The target was an aldolase from the Rhizobium/Agrobacterium group, or possibly one domain of it, and the binder was a nanobody.

Target sequence: MYALRERGRALEDKFAYDQSFQFRAEARRNKLMGLWAASLLGVADADGYVQDLVSFTLDDKTLHDIATKLRHDFDAAGIAVTDEQLQAKMHDLLIEVVKEMQTA

Starting binder: EVQLVESGGGLVKPGGSLRLSCAASGFTGGIKSMAWFRQAPGKEREFVSAIIVGDITIYADSVKGRFTISRDNAKNSLYLQMNSLRAEDTAVYYCAANLGFFEDYDDPSKMNYWGQGTLVTVSS

Modelled complex:
């Protein structure tokens, strides 16, 4: 009885940690995407751009659609970034964030 | 156990150019970002430019469009190409490495390793 309860709690703690880790990794990946985009766009206030972008991705029904926002900004600025390049960057930066979080 | 050595500083006239180099040696596999900082006499050390994870480059507003940071991973070297130099760019330039988090790319208190600096003087 006691051992089974202890084991159940450990599994619940691991599940909660895994969800928190994924959320934190995606949030940090989006910050990197913002810094990358700010550099390409040549914005004067990179921190402000990143903050606005992260706020956009956390808005209720547009949640996680950072690619749509960046596509719009790149197109408006005439920056040649293809959809394939955008998707590859999102993937690569998530991998780097996960590595950093696991070794820190 | 990372050593950073800057070079390429010197005296240059306003409007001129210099290229700074930073050679990294020792174990460099844990480096999350590398950056250039500068310190003018009597002033605090200030951020100039960084390369962070994903080869993303970041510049202080005062140097955007004039300075270009780059890295050669095969040579473990960081570079700063400085164009259109102004008197206000006069400073000792430092190379720094951060093993912590990429968000700290511009915070000198978070850098784990520093070079000894190279002097850049911009004067008529």
């Amino acid at each position: 009885m006691y051992a089974l309860r202890e084991r159940g709690r450990a599994l619940e703690d691991k599940f909660a940690y895994d969800q928190s880790f994924q959320f934190r990794a995606e949030a940090r990946r989006n910050k990197l995407m913002g810094l990358w985009a700010a550099s390409l766009l040549g914005v004067a206030d990179a921190d402000g751009y990143v903050q606005d972008l992260v706020s956009f991705t956390l808005d209720d029904k547009t949640l996680h659609d950072i690619a749509t926002k960046l596509r719009h900004d790149f197109d408006a600025a005439g920056i040649a970034v293809t959809d394939e390049q955008l998707q590859a960057k999102m993937h690569d930066l998530l991998i780097e964030v996960v590595k950093e979080m696991q070794t820190a | 156990e990372v050593q950073l050595v800057e070079s390429g500083g010197g005296l240059v006239k306003p409007g001129g150019s210099l290229r700074l180099s930073c050679a990294a040696s020792g174990f460099t596999g844990g480096i999350k970002s590398m950056a250039w900082f500068r310190q003018a006499p009597g002033k605090e050390r200030e951020f100039v430019s960084a390369i962070i994870v994903g080869d993303i480059t970041i510049y202080a507003d005062s140097v955007k469009g004039r300075f270009t940071i780059s890295r050669d991973n095969a040579k473990n070297s960081l570079y700063l190409q400085m164009n259109s130099l102004r008197a206000e760019d006069t400073a000792v330039y430092y190379c720094a490495a951060n093993l912590g988090f990429f968000e700290d790319y511009d915070d000198p208190s978070k850098m784990n390793y520093w070079g000894q600096g190279t002097l850049v003087t911009v004067s008529s």

The site was mostly helical, combining the target's hydrophobic L32, L35, W36 and L93 with its charged R28, K89, E96 and E100. Residues are numbered sequentially along each chain, not by an antibody scheme. All structures and binding effects were computed, not measured. Each trial mutated the reference, meaning the best design so far, and was compared with it.

## Trial 1: K32N, I56W, E103Y

Binder K32, in CDR1, lay against target E100, and I56, in CDR2, against target L32, L35, W36 and L93. In CDR3, E103 formed a salt bridge with target R28 but sat near the like-charged E100. The predicted result was a large regression from the reference. No reliable pose emerged, and the damage could not be assigned to any one mutation.

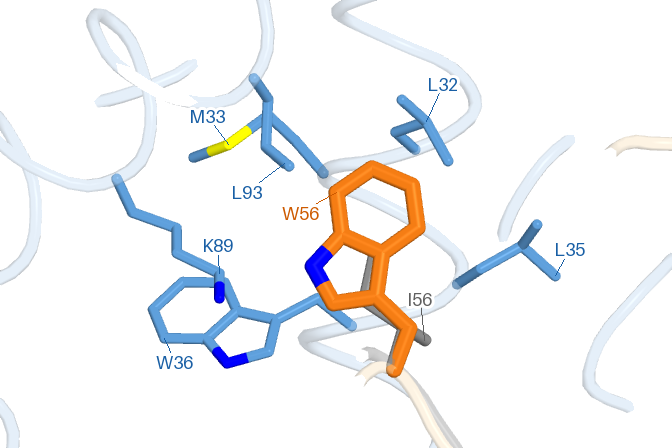
I56W laid onto the reference pose, with the old side chain gray, the new one orange, and target residues including L32, L35, W36 and L93 blue. In every panel, a dashed line is a polar contact in that particular model; the discussion ignores those that don't recur across predictions.

## Trial 2: V53W, G100E, F102V

In the binder, V53 (CDR2) contacted target L32 and E96, while G100 (CDR3) grazed target E100. F102 rested on target R28 and L32 and made a backbone hydrogen bond to target E100. For predicted binding, the set was strongly detrimental. The binder could not be placed with confidence; added bulk, a new acid near a target glutamate, or lost aromatic packing might each have contributed.

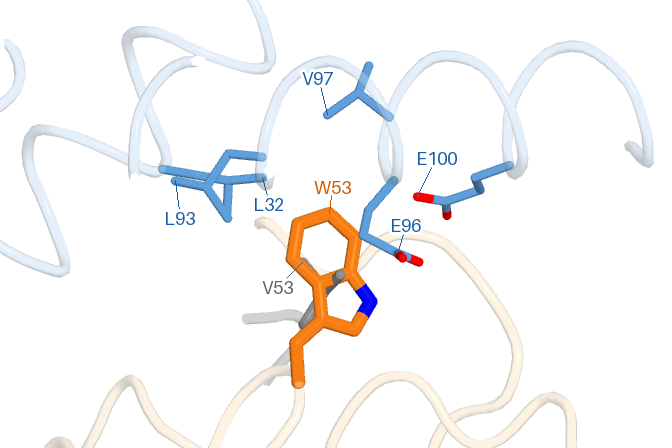
V53W with target L32, L93, E96, V97 and E100.

## Trial 3: F102P

Proline replaced the CDR3 phenylalanine that touched target R28, L32 and E100. This form of the binder was predicted to grip far less tightly. It had no dependable pose. Proline lacks an aromatic ring and a backbone NH, and it restricts loop shape, which this version of CDR3 apparently could not accommodate.

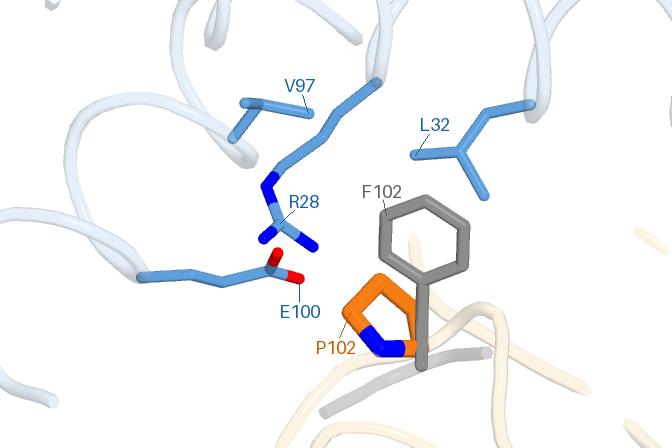
F102P with target R28, L32, V97 and E100.

## Trial 4: K32H, G54Y, F102D

Binder K32 touched target E100, the G54 backbone in CDR2 hydrogen-bonded to target K89, and F102 covered target R28 and L32. The computed outcome was a steep regression. The pose was too uncertain to read. Losing glycine's flexibility or putting a charge beside a leucine could have hurt, but neither was tested alone.

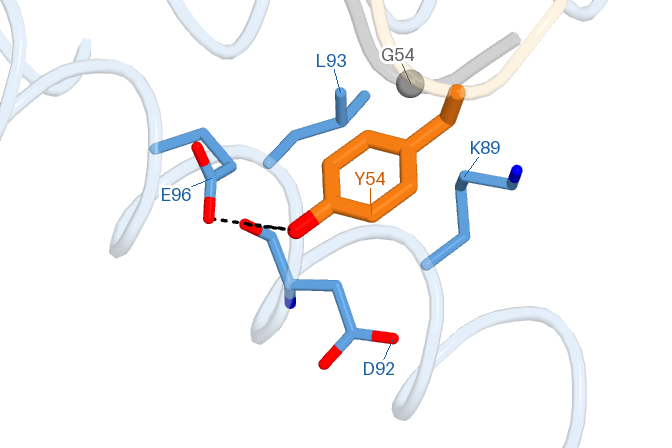
G54Y with target K89, D92, L93 and E96.

## Trial 5: K32Y

Tyrosine replaced the CDR1 lysine lying against target E100. For modelled binding, K32Y was highly detrimental. No trustworthy pose was found, though a flexible, positive side chain plausibly suited this acidic patch better than a neutral ring.

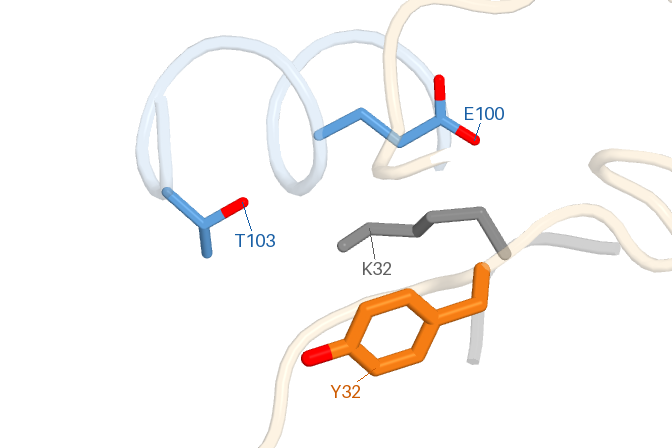
K32Y with target E100 and T103.

## Trial 6: G100R, F101I, F102P

These consecutive CDR3 residues all met target E100: G100 lightly, F101 through packing, and F102 through its backbone, while its ring lay on target R28 and L32. The triple mutant was predicted to grip more tightly and became the reference.

Binder R100 now leaned on target E100. I101 contacted target L32, E96, V97 and E100, with a backbone hydrogen bond to the last, and P102 had no stable contact. Binder K32 gained a salt bridge to target E96, while I52 eased away from target L32. Since F102P alone had been harmful, its neighbours probably compensated, with I101 taking over much of the role of F102.

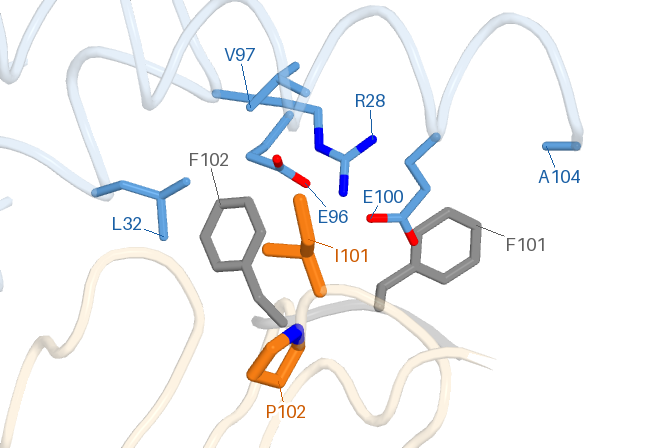
F101I and F102P with target R28, L32, E96, V97 and E100.

## Trial 7: V53N

Polar asparagine replaced the CDR2 valine resting on target L32 and E96. In the prediction, this was a regression from the reference. N53 only brushed target K89, L93 and E96. Binder I56 lost its packing on target L32, as did I101 on target V97, and target K89 traded its bond to binder G54 for a salt bridge with D55. Reduced hydrophobic contact was the likely cost.

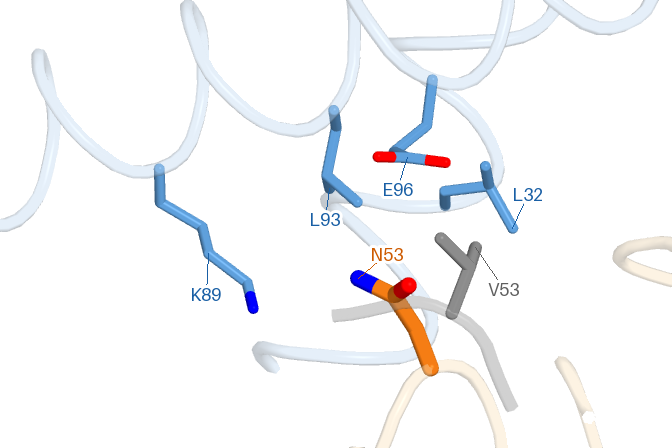
V53N with target L32, K89, L93 and E96.

## Trial 8: T57I

Binder T57, in CDR2, hydrogen-bonded to target S39 through both backbone and side chain. For predicted binding, T57I was about neutral, and it was not kept. I57 made only faint contact with S39, but binder V53 gained packing on target L93, and D55 replaced G54 as the partner of target K89. These gains may have offset the lost bonds.

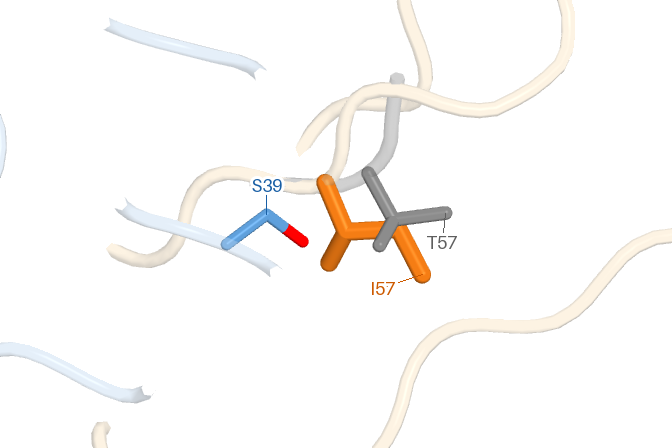
T57I with target S39.

## Trial 9: V53L

The binder valine touching target L32 and E96 was lengthened to leucine. The V53L form was expected to hold the target more tightly and became the reference. L53 lay against target E96, and binder D55 formed a salt bridge with target K89 in place of the G54 bond. Neither L53 nor I56 packed against target L32. The same bridge had appeared with V53N and T57I, so it could not alone explain the gain; leucine's shape may have fitted better.

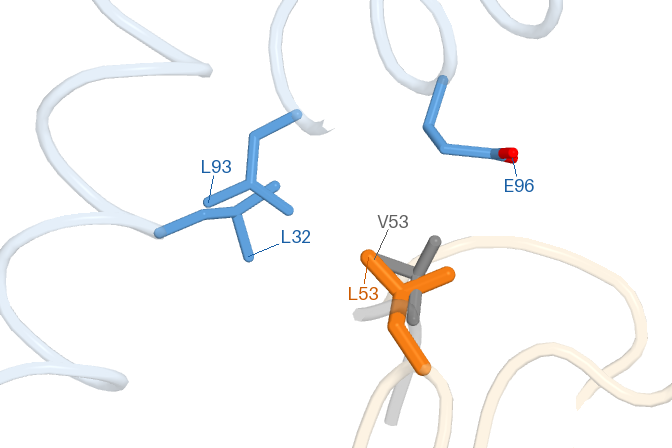
V53L with target L32, L93 and E96.

## Trial 10: T57R, R100K, Y105D

Binder T57 bonded to target S39, and R100 rested on target E100. Y105, in CDR3, lay against target L35 and D47 and hydrogen-bonded to the latter. The modelled result was a large regression. The pose moved, R57 and K100 only skimmed their partners, and D105 had no lasting contact. Framework K64 lost its bond to the target V43 backbone. An aspartate facing target D47 may have been repelled, though its effect was not isolated.

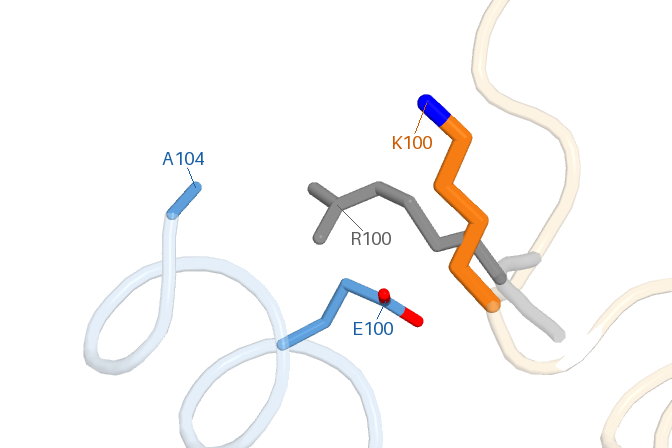
R100K with target E100 and A104.

## Trial 11: I52R

Binder I52, in CDR2, was only lightly in contact with target L32 and L35. For computed binding, I52R was severely detrimental. No convincing pose remained. A long, charged side chain probably fitted poorly beside these leucines, however little the isoleucine had touched them.

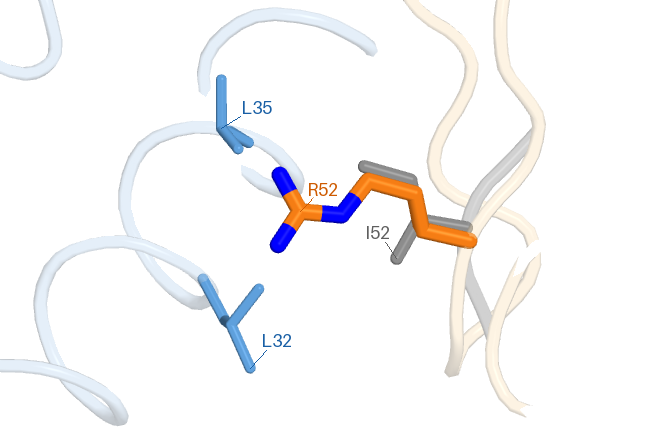
I52R with target L32 and L35.

## Trial 12: I56W

Tryptophan replaced the CDR2 isoleucine seated on target L35 and W36. This form was predicted to grip much less tightly. W56 kept those partners and hydrogen-bonded to target S39, but the binder shifted: T57 lost its bonds to S39, and I58 left target L35. New salt bridges, from binder R100 to target E100 and binder E103 to target K31, did not compensate. The larger ring likely displaced the neighbouring CDR2 residues.

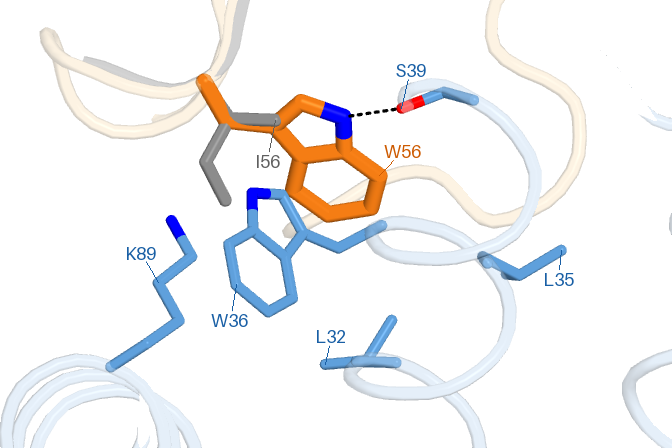
I56W, with the old binder laid onto the new pose, beside target L32, L35, W36 and S39.

## Trial 13: K32H

Binder K32 formed a salt bridge with target E96 in the reference. Histidine here gave a large predicted regression. H32 scarcely reached E96, and the pose changed. Being shorter and mostly uncharged, histidine probably could not stand in for lysine, consistent with the K32Y result.

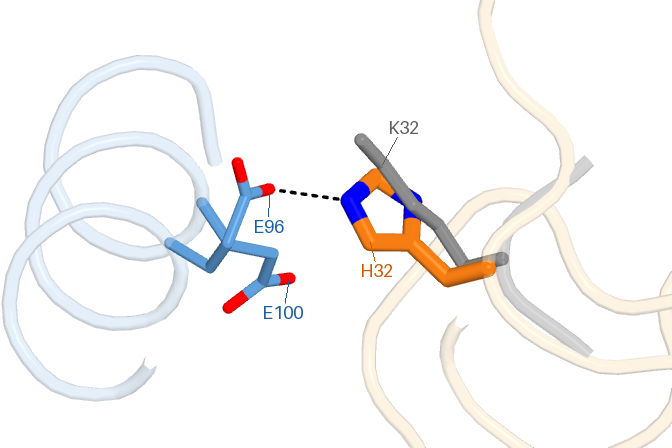
K32H with target E96 and E100.

## Trial 14: L53I

The binder leucine against target E96 was exchanged for its isomer. For predicted binding, L53I was strongly detrimental. I53 kept the E96 contact and added target L93, so the contacts did not explain the loss. Side-chain shape may have mattered more here than the extent of packing.

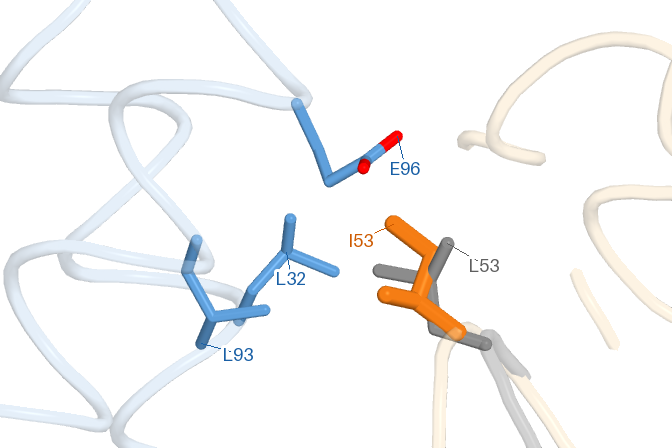
L53I with target L32, L93 and E96.

## Trial 15: I52K, R100K, Y105H

Binder I52 grazed target L32 and L35, R100 lay on target E100, and Y105 engaged target L35 and D47. This variant was computed to hold the target far less tightly. Its placement was uncertain. The charge at position 52 echoed I52R, but either CDR3 mutation could also have contributed.

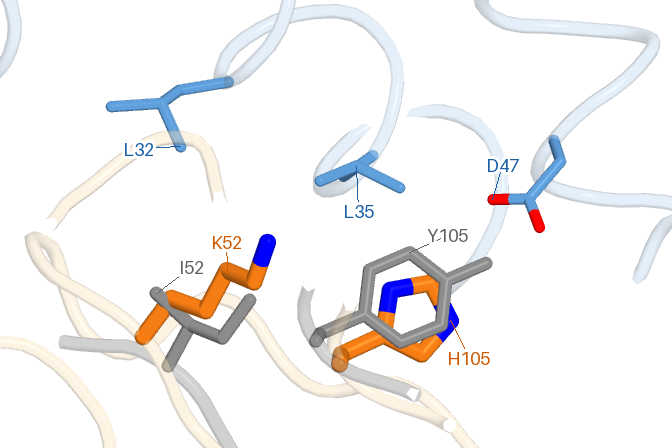
Y105H and I52K with target L32, L35 and D47.

## Trial 16: I101T

Binder I101 contacted target L32, E96 and E100, with a backbone hydrogen bond to E100. The prediction showed essentially no change from the reference, which was retained. T101 only brushed target R28. Elsewhere, binder L53 reached target L32, I58 reached target A46, and the R100 backbone bonded to target R28. These contacts may have balanced those lost.

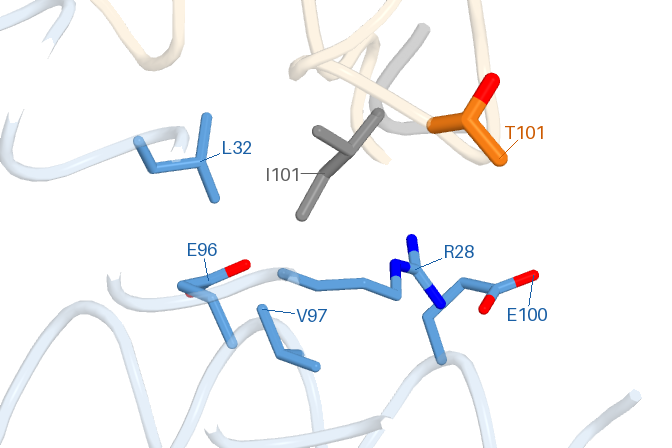
I101T with target R28, L32, E96, V97 and E100.

## Trial 17: K32G, D55E, E103D

Binder K32 and D55 formed salt bridges with target E96 and K89, respectively, and the E103 backbone bonded to target K31. For modelled binding, the combination was very detrimental. No pose could be trusted. Removing the lysine was a plausible cause given the single mutations there, although the altered lengths of the two acids may also have mattered.

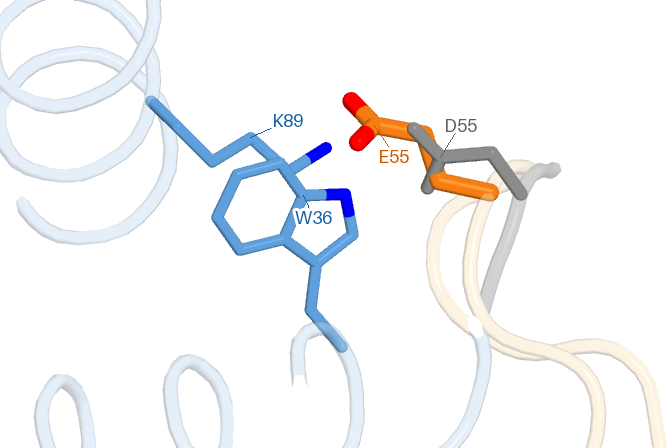
D55E laid onto the reference pose, with target W36 and K89.

## Trial 18: L53V, I101Y, Y105F

Binder L53 touched target E96, I101 lay among target L32, E96 and E100, and Y105 met target L35 and hydrogen-bonded to D47. The resulting form was expected to grip far more loosely. It yielded no reliable pose. The set undid the favorable V53L, enlarged residue 101 and removed the hydroxyl of residue 105, and those effects could not be separated.

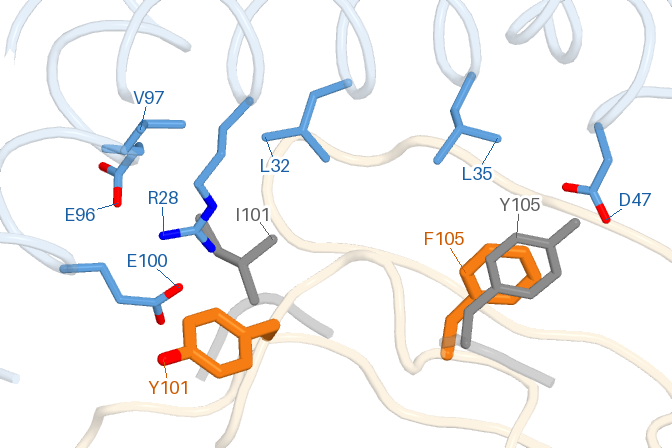
I101Y and Y105F laid onto the reference pose, with target residues including L32, L35, D47 and E100.

## Trial 19: G30S, T57I, I58L

Binder G30, in CDR1, had no persistent target contact. In CDR2, T57 bonded to target S39 and I58 rested on target L35. The predicted result was an improvement on the reference, and all three mutations were kept. S30 still made no stable contact, I57 retained the backbone bond to S39, and L58 stayed on L35. T57I had been neutral in an earlier background, and the contacts did not reveal which mutation helped.

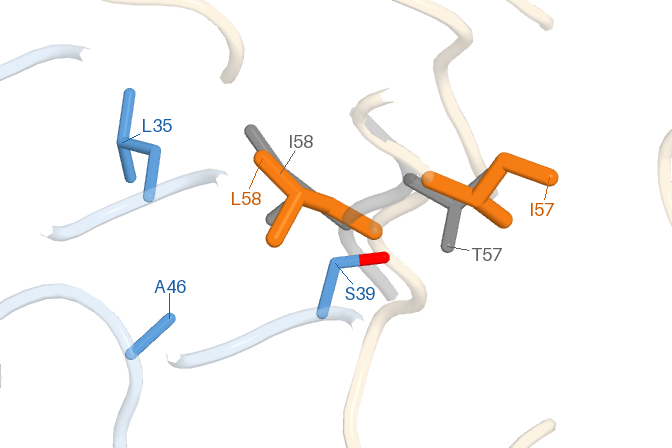
T57I and I58L with target L35, S39 and A46.

## The best design

Trial 19 gave the best design overall, carrying G30S, V53L, T57I, I58L, G100R, F101I and F102P. Its predicted binding was far better than that of the starting binder, and its interface was modelled with confidence.

Final binder: EVQLVESGGGLVKPGGSLRLSCAASGFTGSIKSMAWFRQAPGKEREFVSAIILGDIILYADSVKGRFTISRDNAKNSLYLQMNSLRAEDTAVYYCAANLRIPEDYDDPSKMNYWGQGTLVTVSS

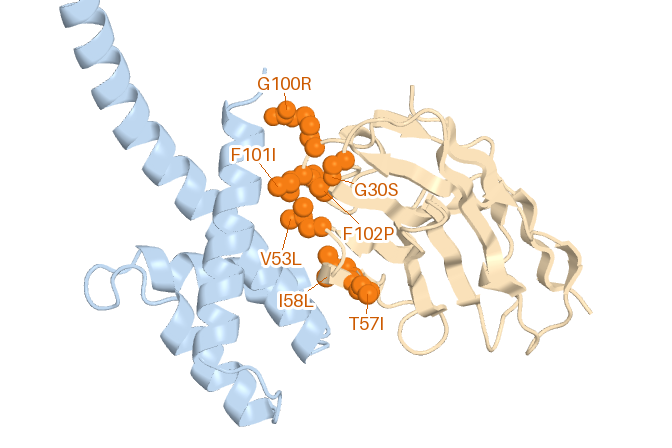
The final complex, with the target pale blue, the binder pale orange and the side chains that differ from the start as orange spheres.

## What the target wants from a binder

At the hydrophobic patch, the predictions favored medium-sized aliphatic side chains in CDR2: binder I56 on target L35 and W36, and L58 on L35. Position 53, against target E96, did best with leucine, ahead of valine, asparagine and isoleucine. Position 57 accepted threonine or isoleucine, either of which could bond to target S39 through the backbone.

Around that patch they favored complementary charges, with binder K32 at target E96, D55 at target K89 and R100 at target E100. Binder I101 spanned target L32, E96, V97 and E100, although threonine did about as well. Binder Y105 offered a ring to target L35 and a hydrogen bond to D47, and framework K64 bonded to the backbone of target V43 and A44. Support was weaker for D55, R100 and Y105, whose positions were changed only in combinations, and K64 was never varied.

The predictions argued against replacing binder K32, placing a positive charge at 52 or putting tryptophan at 56. They also disfavored proline at 102 on its own, accepting it when R100 and I101 came with it.